Single-residue changes in a nanobody designed against Fibrobacter RelE

The target is the mRNA-degrading endonuclease RelE, the toxin of the RelBE toxin-antitoxin system, from Fibrobacter.

Target sequence: MVTTRRQKAPIMNENIDNLSKFDYIIKRYTVRITHKALKNLDKMPKPEQEKFFRLKTALETRGPEQPSFMNYSKLGMNMYHCHLSRKWVACWKNESGTLTIEVYYVGSRESAPYARH

Starting nanobody, numbered sequentially along the chain: QVQLVESGGGLVQTGGSLRLSCAASGRTSSIYEMGWFRQAPGKEREFVSSIWKIGGRTFYANSVKGRFTISRDNAKNTVYLQMNSLKAEDTAVYYCAASETLPNNPDNPEEYDYWGQGTQVTVSS

Co-folded model of the target and the binder:
Amino acid sequence: MVTTRRQKAPIMNENIDNLSKFDYIIKRYTVRITHKALKNLDKMPKPEQEKFFRLKTALETRGPEQPSFMNYSKLGMNMYHCHLSRKWVACWKNESGTLTIEVYYVGSRESAPYARH
Amino acid sequence: QVQLVESGGGLVQTGGSLRLSCAASGRTSSIYEMGWFRQAPGKEREFVSSIWKIGGRTFYANSVKGRFTISRDNAKNTVYLQMNSLKAEDTAVYYCAASETLPNNPDNPEEYDYWGQGTQVTVSS
């Protein structure tokens, strides 16, 4: 059942007309956010929350490589980060061969996993 | 370990209004999206509306845009669905749903972790 719903012109359920066609955006990737990252995001300033939501949409539609985001870089095999602002960062990974992206950190730059090296 | 309890359903005439409530209890700090689905007899469950805890972003099915409004009271861990200009086609059992994540597809019921018992809304001529 699952495979045809993500990219078909005729939608998998009869209720496609109950959703706006412009809301029918092809999201090639599933973005999952860890509970720890969600807790941190909830406490962050609103401007950085908004930047994170723009990043989430970009990850869903274009995948794990996001060179247009501030200070984007790869951290290692299938691991990535960018800055949401000078103080705040997001880190994500995309396991090889999958269309799943996991945001495993959103929070202060000083506490980021890669900053401990 | 989250319980959802809906209320506010009932019988109303076409063109009327109802306000549904869904109160969450238990480990509610782990809930990041809440929303409403509905199911009429013999039909598939369909998405109605949802709202994010973080940032307050809202989503609506096309069939209810402009008529229904979702809102959230964070202090009470409660979401509301204000339903105006009700039509016969809105007759259904309305279910509250909650997710421990921000769903990729808010209209996909498989992305929700908790469900209420449902409340009947009946719209008559």
């Amino acid at each position: 059942m699952v495979t045809t719903r993500r990219q078909k012109a005729p939608i998998m359920n009869e209720n496609i007309d109950n959703l706006s066609k412009f809301d029918y955006i092809i999201k090639r990737y599933t973005v999952r956010i860890t509970h720890k990252a969600l807790k941190n995001l909830d406490k962050m300033p609103k401007p950085e929350q908004e930047k994170f939501f723009r990043l989430k949409t970009a990850l869903e539609t274009r995948g794990p490589e996001q060179p247009s985001f501030m200070n984007y870089s790869k951290l290692g095999m299938n691991m990535y980060h960018c800055h949401l602002s000078r103080k705040w960062v997001a880190c994500w990974k995309n396991e090889s061969g999958t269309l799943t992206i996991e945001v495993y950190y959103v929070g202060s730059r000083e506490s980021a996993p890669y900053a401990r090296h | 370990q989250v319980q959802l309890v809906e209320s506010g359903g009932g019988l109303v005439q076409t063109g009327g209004s109802l306000r549904l409530s869904c109160a969450a209890s238990g480990r509610t700090s782990s809930i990041y999206e809440m929303g409403w689905f509905r199911q009429a007899p013999g039909k598939e469950r369909e998405f109605v509306s949802s709202i994010w805890k973080i940032g307050g972003r809202t989503f609506y099915a096309n069939s209810v845009k402009g008529r229904f409004t979702i809102s959230r009271d964070n202090a009470k861990n409660t979401v509301y669905l204000q339903m105006n200009s009700l039509k016969a086609e809105d007759t259904a059992v309305y279910y509250c749903a909650a997710s421990e994540t921000l769903p990729n597809n808010p209209d996909n019921p498989e992305e929700y972790d908790y469900w209420g018992q449902g409340t009947q809304v009946t719209v008559s001529s």

All structures and effects on binding described here are computed predictions, not measurements.

Mutant 1. N105P replaces a CDR3 asparagine that only grazes the target's Lys27. Predicted affinity falls, and the starting design remains the incumbent. Proline keeps the marginal contact, but the pose shifts and the adjacent binder residue, Asn104, loses its packing on the target's Thr30 and Glu60 and its hydrogen bond to the Val31 backbone. Proline probably constrains the loop in a way that displaces this neighbour.

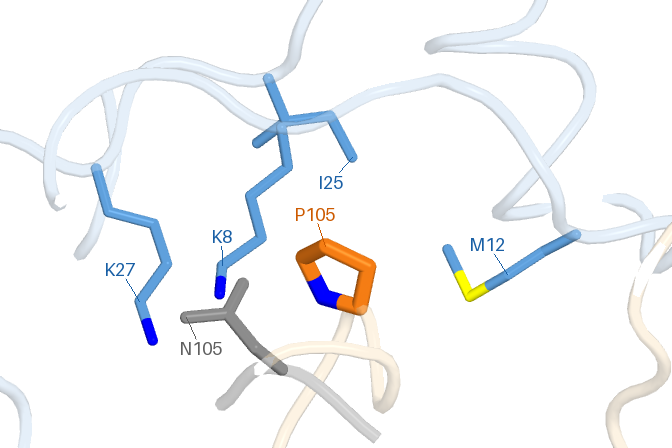
N105P beside the target's Lys8, Met12, Ile25 and Lys27, with the old side chain gray, the new one orange and target residues blue. Dashes in these pictures mark polar contacts in a single prediction; only those that persist from model to model count as bonds in the text.

Mutant 2. G55D alters a CDR2 glycine in light contact with the target's Gln49 and Phe53. The result is a large predicted loss, and no reliable pose emerges. A carboxylate may be poorly suited to a site beside an aromatic ring and near the target's acidic Glu50.

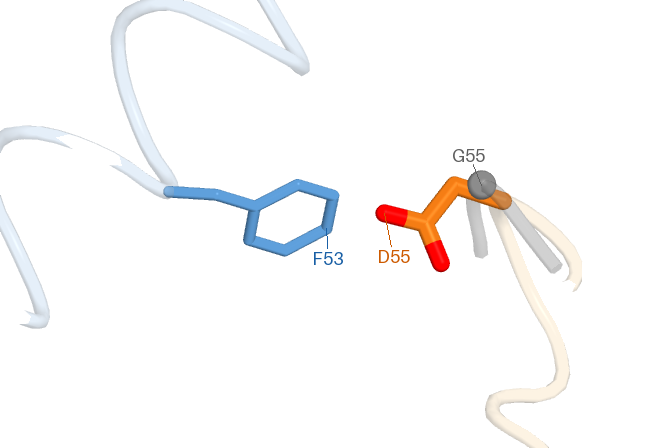
G55D, overlaid on the earlier design's pose, with the target's Phe53.

Mutant 3. E100T changes a CDR3 glutamate whose backbone hydrogen-bonds to the target's His35. Predicted affinity is essentially unchanged, and the change is not kept. In a shifted pose, threonine lacks that bond and just brushes the target's Leu38, suggesting that neither the bond nor the glutamate's charge contributes much.

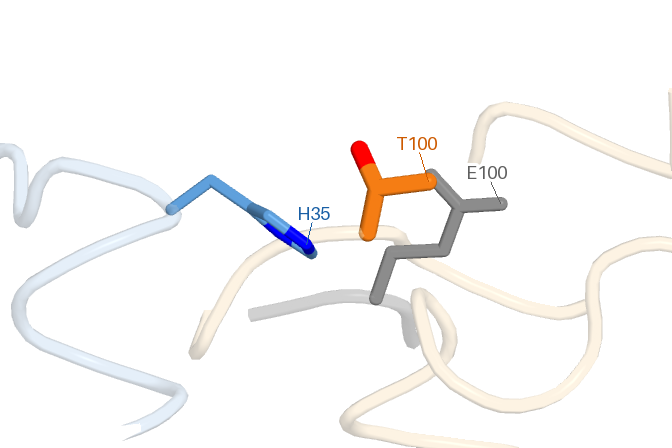
E100T with the target's His35.

Mutant 4. Y32W exchanges a CDR1 tyrosine that packs against the target's Leu38 and Asp42. Predicted affinity rises, and this mutant becomes the incumbent. As the pose adjusts, tryptophan retains both contacts, extends to the target's His35 and Lys39, and hydrogen-bonds to His35. The larger ring probably covers more of this helix face.

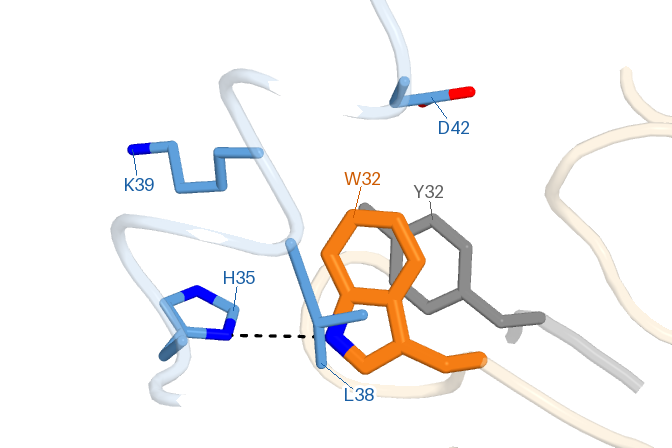
Y32W with the target's His35, Leu38, Lys39 and Asp42.

Mutant 5. R57Y replaces a CDR2 arginine that lightly touches the target's Glu50 and Phe53. Predicted affinity falls sharply. Tyrosine packs on the target's Met12 and Phe53, but the binder moves and its Trp32 loses both the hydrogen bond and the packing with His35. The new contacts apparently fail to offset that displacement or the loss of a flexible, positive side chain near Glu50.

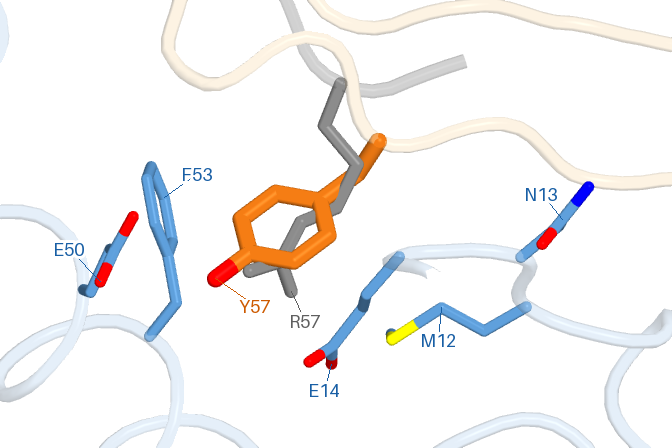
R57Y with the target's Met12, Asn13, Glu14, Glu50 and Phe53.

Mutant 6. R57H changes the same arginine at the edge of the target's Glu50 and Phe53. A large predicted loss follows, with no dependable placement of the binder. Histidine is shorter and mostly uncharged, so, like tyrosine, it may be unable to complement Glu50.

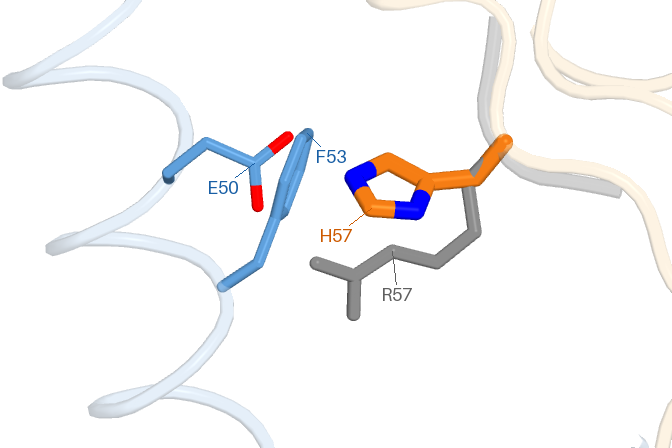
R57H, overlaid on the earlier design's pose, with the target's Glu50 and Phe53.

Mutant 7. L102Y alters a CDR3 leucine that rests on the target's Leu38 in the incumbent. Predicted affinity falls by a wide margin. Tyrosine contacts both Leu38 and the target's Phe53, but the pose changes and the binder's Trp32 again parts from His35. The ring may be too bulky for this hydrophobic site, or its hydroxyl too polar.

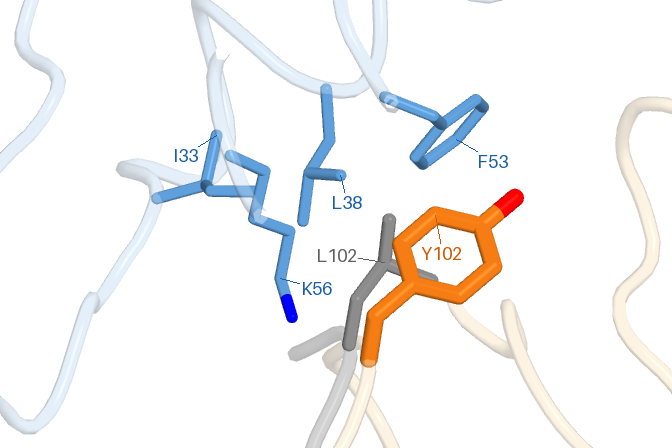
L102Y with the target's Ile33, Leu38, Phe53 and Lys56.

Mutant 8. N104P replaces a CDR3 asparagine that hydrogen-bonds through its own backbone to the target's Lys27, bonds to the backbone of Tyr29 and Val31, and packs on Thr30 and Glu60. The predicted loss is large, and the pose becomes uncertain. Proline has neither a side-chain amide nor a backbone NH, so it probably cannot sustain this network along the target's strand.

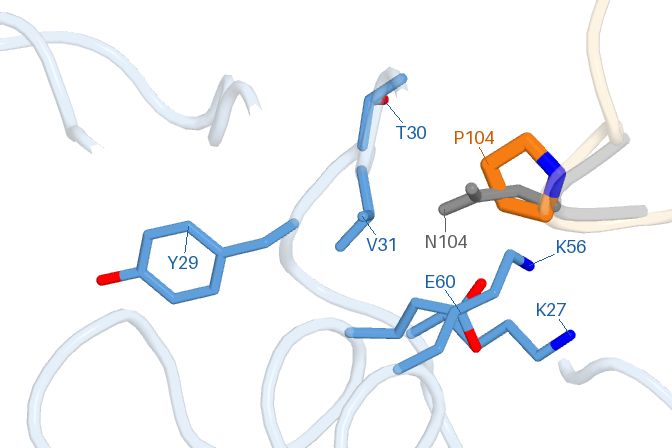
N104P, overlaid on the earlier design's pose, with the target's Lys27, Tyr29, Thr30, Val31, Lys56 and Glu60.

Mutant 9. W32I changes the CDR1 tryptophan that hydrogen-bonds to the target's His35 and lies across His35, Leu38, Lys39 and Asp42. Predicted affinity falls steeply, and no convincing complex is obtained. Hydrophobicity alone seems insufficient here, since a compact, branched side chain cannot span the helix as an aromatic ring does.

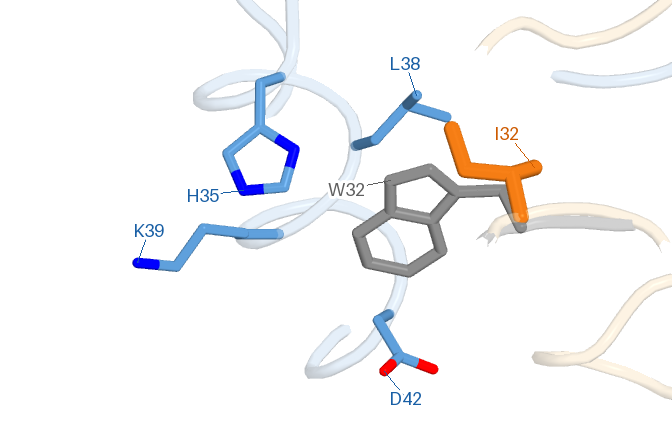
W32I, overlaid on the earlier design's pose, with the target's His35, Leu38, Lys39 and Asp42.

Mutant 10. F59L substitutes a CDR2 phenylalanine that has no persistent contact with the target. The mutant shows a large predicted loss and lacks a reliable pose. Direct contacts do not explain this, although the ring might support the binder's own loop structure.

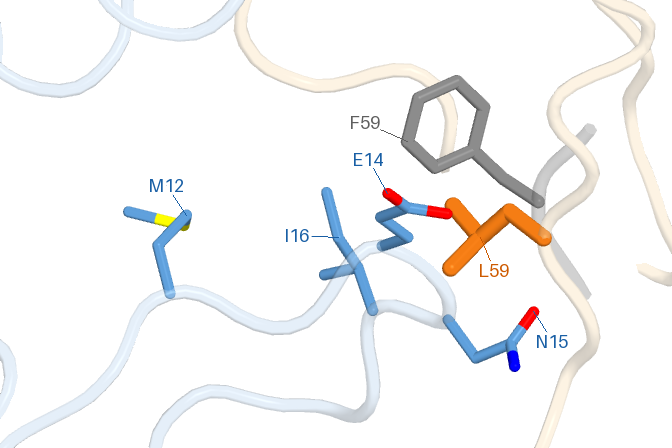
F59L with the target's Met12, Glu14, Asn15 and Ile16.

Mutant 11. R57W returns to the binder's arginine that skims the target's Glu50 and Phe53. Predicted affinity falls, though less than with tyrosine or histidine. In an altered pose, tryptophan packs on the target's Met12, Glu50 and Phe53, and the binder's Leu102 also reaches Phe53. All three rings fare worse than arginine, which suggests that its charge or flexibility matters more than added packing.

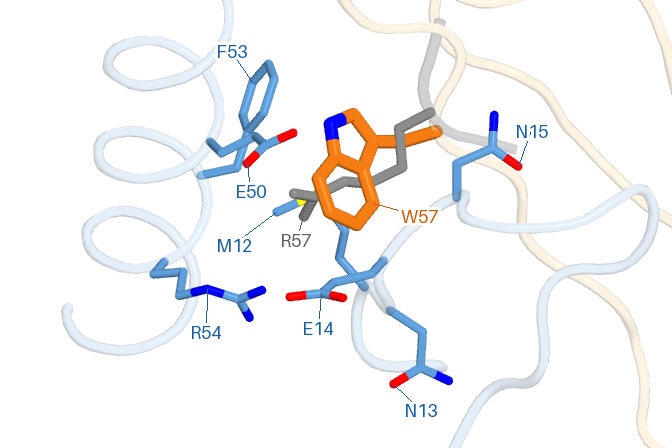
R57W with the target's Met12, Asn13, Glu14, Asn15, Glu50, Phe53 and Arg54.

Mutant 12. G55P replaces the CDR2 glycine, which in the incumbent only grazes the target's Gln49. Predicted affinity falls greatly, and the binder has no well-defined position. Proline's restricted backbone may be incompatible with the turn of this loop.

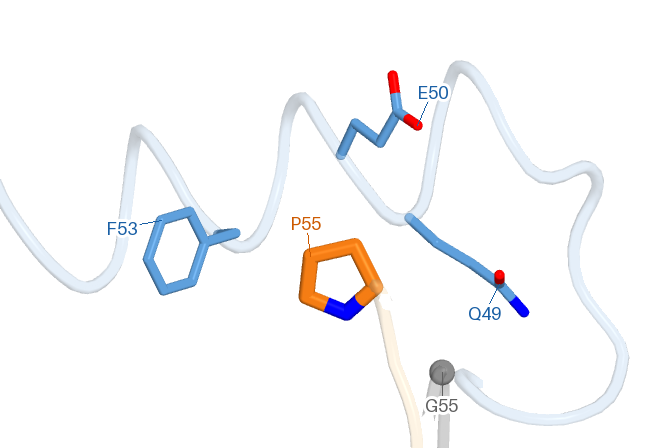
G55P with the target's Gln49, Glu50 and Phe53.

Mutant 13. G55L changes the same glycine beside the target's Gln49. This gives a predicted gain, and the mutant becomes the incumbent, carrying Y32W and G55L. Leucine packs on the target's Lys46, Gln49, Glu50 and Phe53. With the accompanying shift, the binder's Leu102 gains Phe53, while its Asn104 loses the Tyr29 backbone bond and the Glu60 contact. Leucine probably fills unused space against the helix without aspartate's charge or proline's backbone constraint.

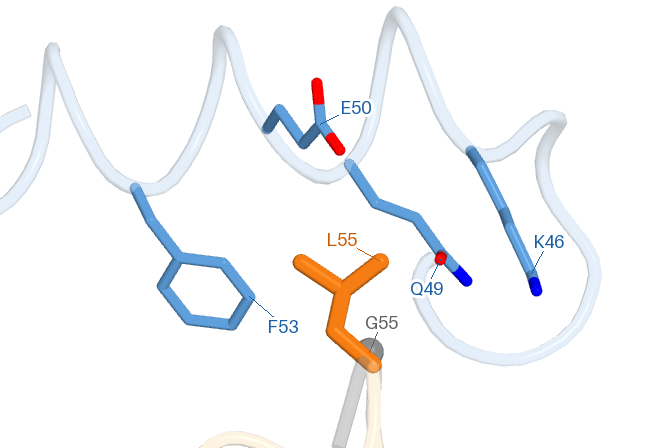
G55L with the target's Lys46, Gln49, Glu50 and Phe53.

Mutant 14. I54V shortens a CDR2 isoleucine that packs against the target's Leu41, Asp42, Gln49 and Phe53. The outcome is a predicted loss. Valine touches the same residues, and in the shifted pose the backbone of the binder's Glu100 regains its bond to the target's His35. The contacts alone do not account for the loss, but a side chain one methylene shorter may fill the site less snugly.

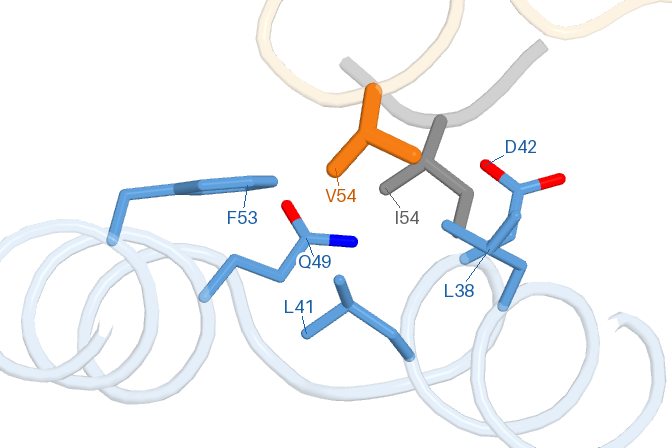
I54V with the target's Leu38, Leu41, Asp42, Gln49 and Phe53.

Mutant 15. S30I replaces a CDR1 serine in marginal contact with the target's His35. Predicted affinity stays about level, and the incumbent is retained. The pose moves, and isoleucine finds no lasting contact with the target. The position appears too peripheral for added hydrophobic surface to help.

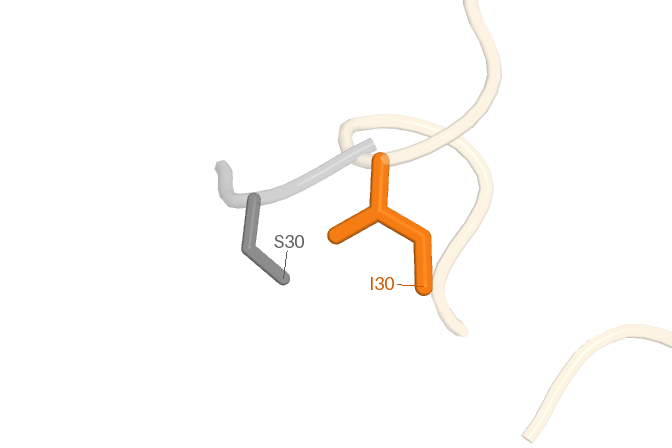
S30I, with no target residue close enough to be drawn.

Mutant 16. W32K changes the CDR1 tryptophan, which now packs on the target's Leu38, Lys39 and Asp42. A large predicted loss results, without a credible pose. Lysine could in principle pair with Asp42, but it offers no flat surface and brings a positive charge close to Lys39. Together with W32I, this points to a need for an aromatic ring.

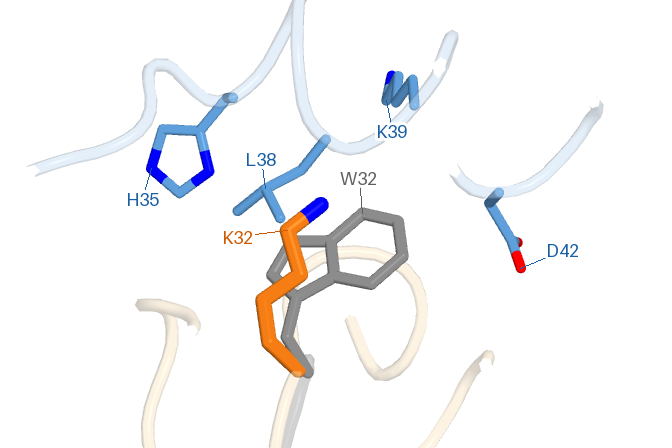
W32K, overlaid on the earlier design's pose, with the target's His35, Leu38, Lys39 and Asp42.

Mutant 17. W52T replaces a CDR2 tryptophan that packs on the target's Phe53. Predicted affinity rises, and this mutant becomes the incumbent. Threonine makes no stable target contact, but as the binder resettles, its Leu102 gains the target's Ile33, and its Asn104 recovers the Tyr29 backbone bond and the Glu60 contact. The benefit is probably indirect: removing the bulky ring may let CDR3 seat more closely while other binder residues still cover Phe53.

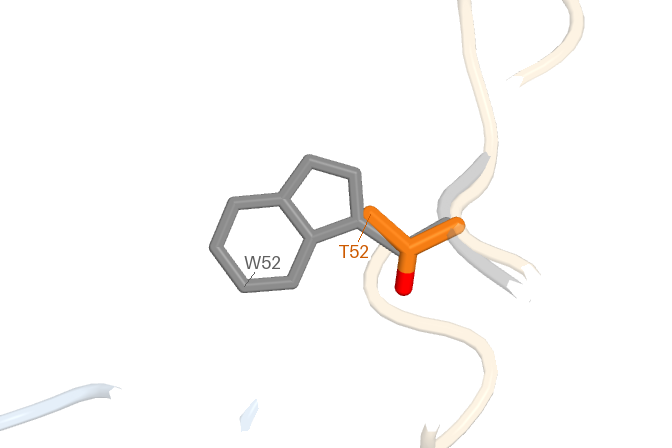
W52T, with the earlier binder overlaid on the mutant's pose and no target residue close enough to be drawn.

The best design overall is mutant 17, which combines Y32W, W52T and G55L. It shows a large predicted gain over the starting nanobody, and its interface is modelled with confidence.

Final sequence: QVQLVESGGGLVQTGGSLRLSCAASGRTSSIWEMGWFRQAPGKEREFVSSITKILGRTFYANSVKGRFTISRDNAKNTVYLQMNSLKAEDTAVYYCAASETLPNNPDNPEEYDYWGQGTQVTVSS

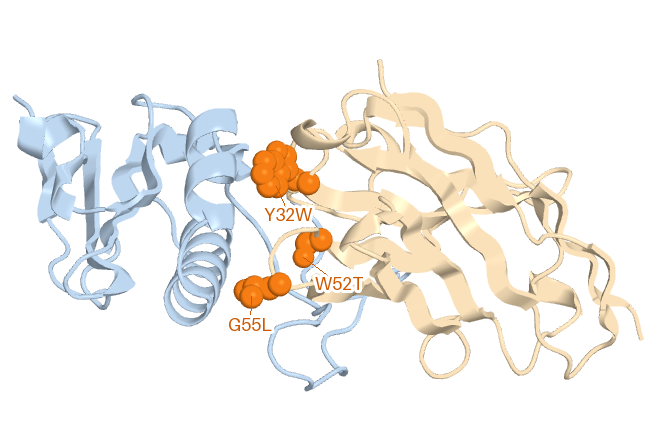
The whole final complex, with the target pale blue, the binder pale orange and the side chains that differ from the start as orange spheres.

The predictions favor a binder that covers RelE's helical surface with well-fitted nonpolar side chains and holds the nearby strand with hydrogen bonds. Binder position 32 calls for a broad aromatic ring, preferably tryptophan, over the target's Leu38, Lys39 and Asp42. Around the target's Phe53, the favored binder residues are aliphatic: Ile54 also reaches Leu41, Asp42 and Gln49; Leu55 lies along Lys46, Gln49 and Glu50; and Leu102 meets Ile33, Leu38 and Lys56. Alongside these, position 52 does better with threonine than tryptophan, and arginine is preferred at 57.

The polar anchor is the binder's Asn104, hydrogen-bonded to the target's Lys27 and to the backbone of Tyr29 and Val31. The final model also has a salt bridge from the binder's Lys53 to the target's Asp42. The target's Ile11 contacts the binder's Phe47 and Asp107, and its Met12 contacts the binder's Asn62 and Lys65. None of these five binder positions is tested by a change.

On the binder, the predictions argue against proline at 55, 104 or 105, aspartate at 55, isoleucine or lysine at 32, valine at 54, and aromatic rings at 57 or 102. They also favor keeping Phe59 despite its lack of steady contact, whereas the changes tried at 30 and 100 make little difference. Additional contacts at one position do not guarantee a predicted gain, so each change is best judged by its effect on the whole interface.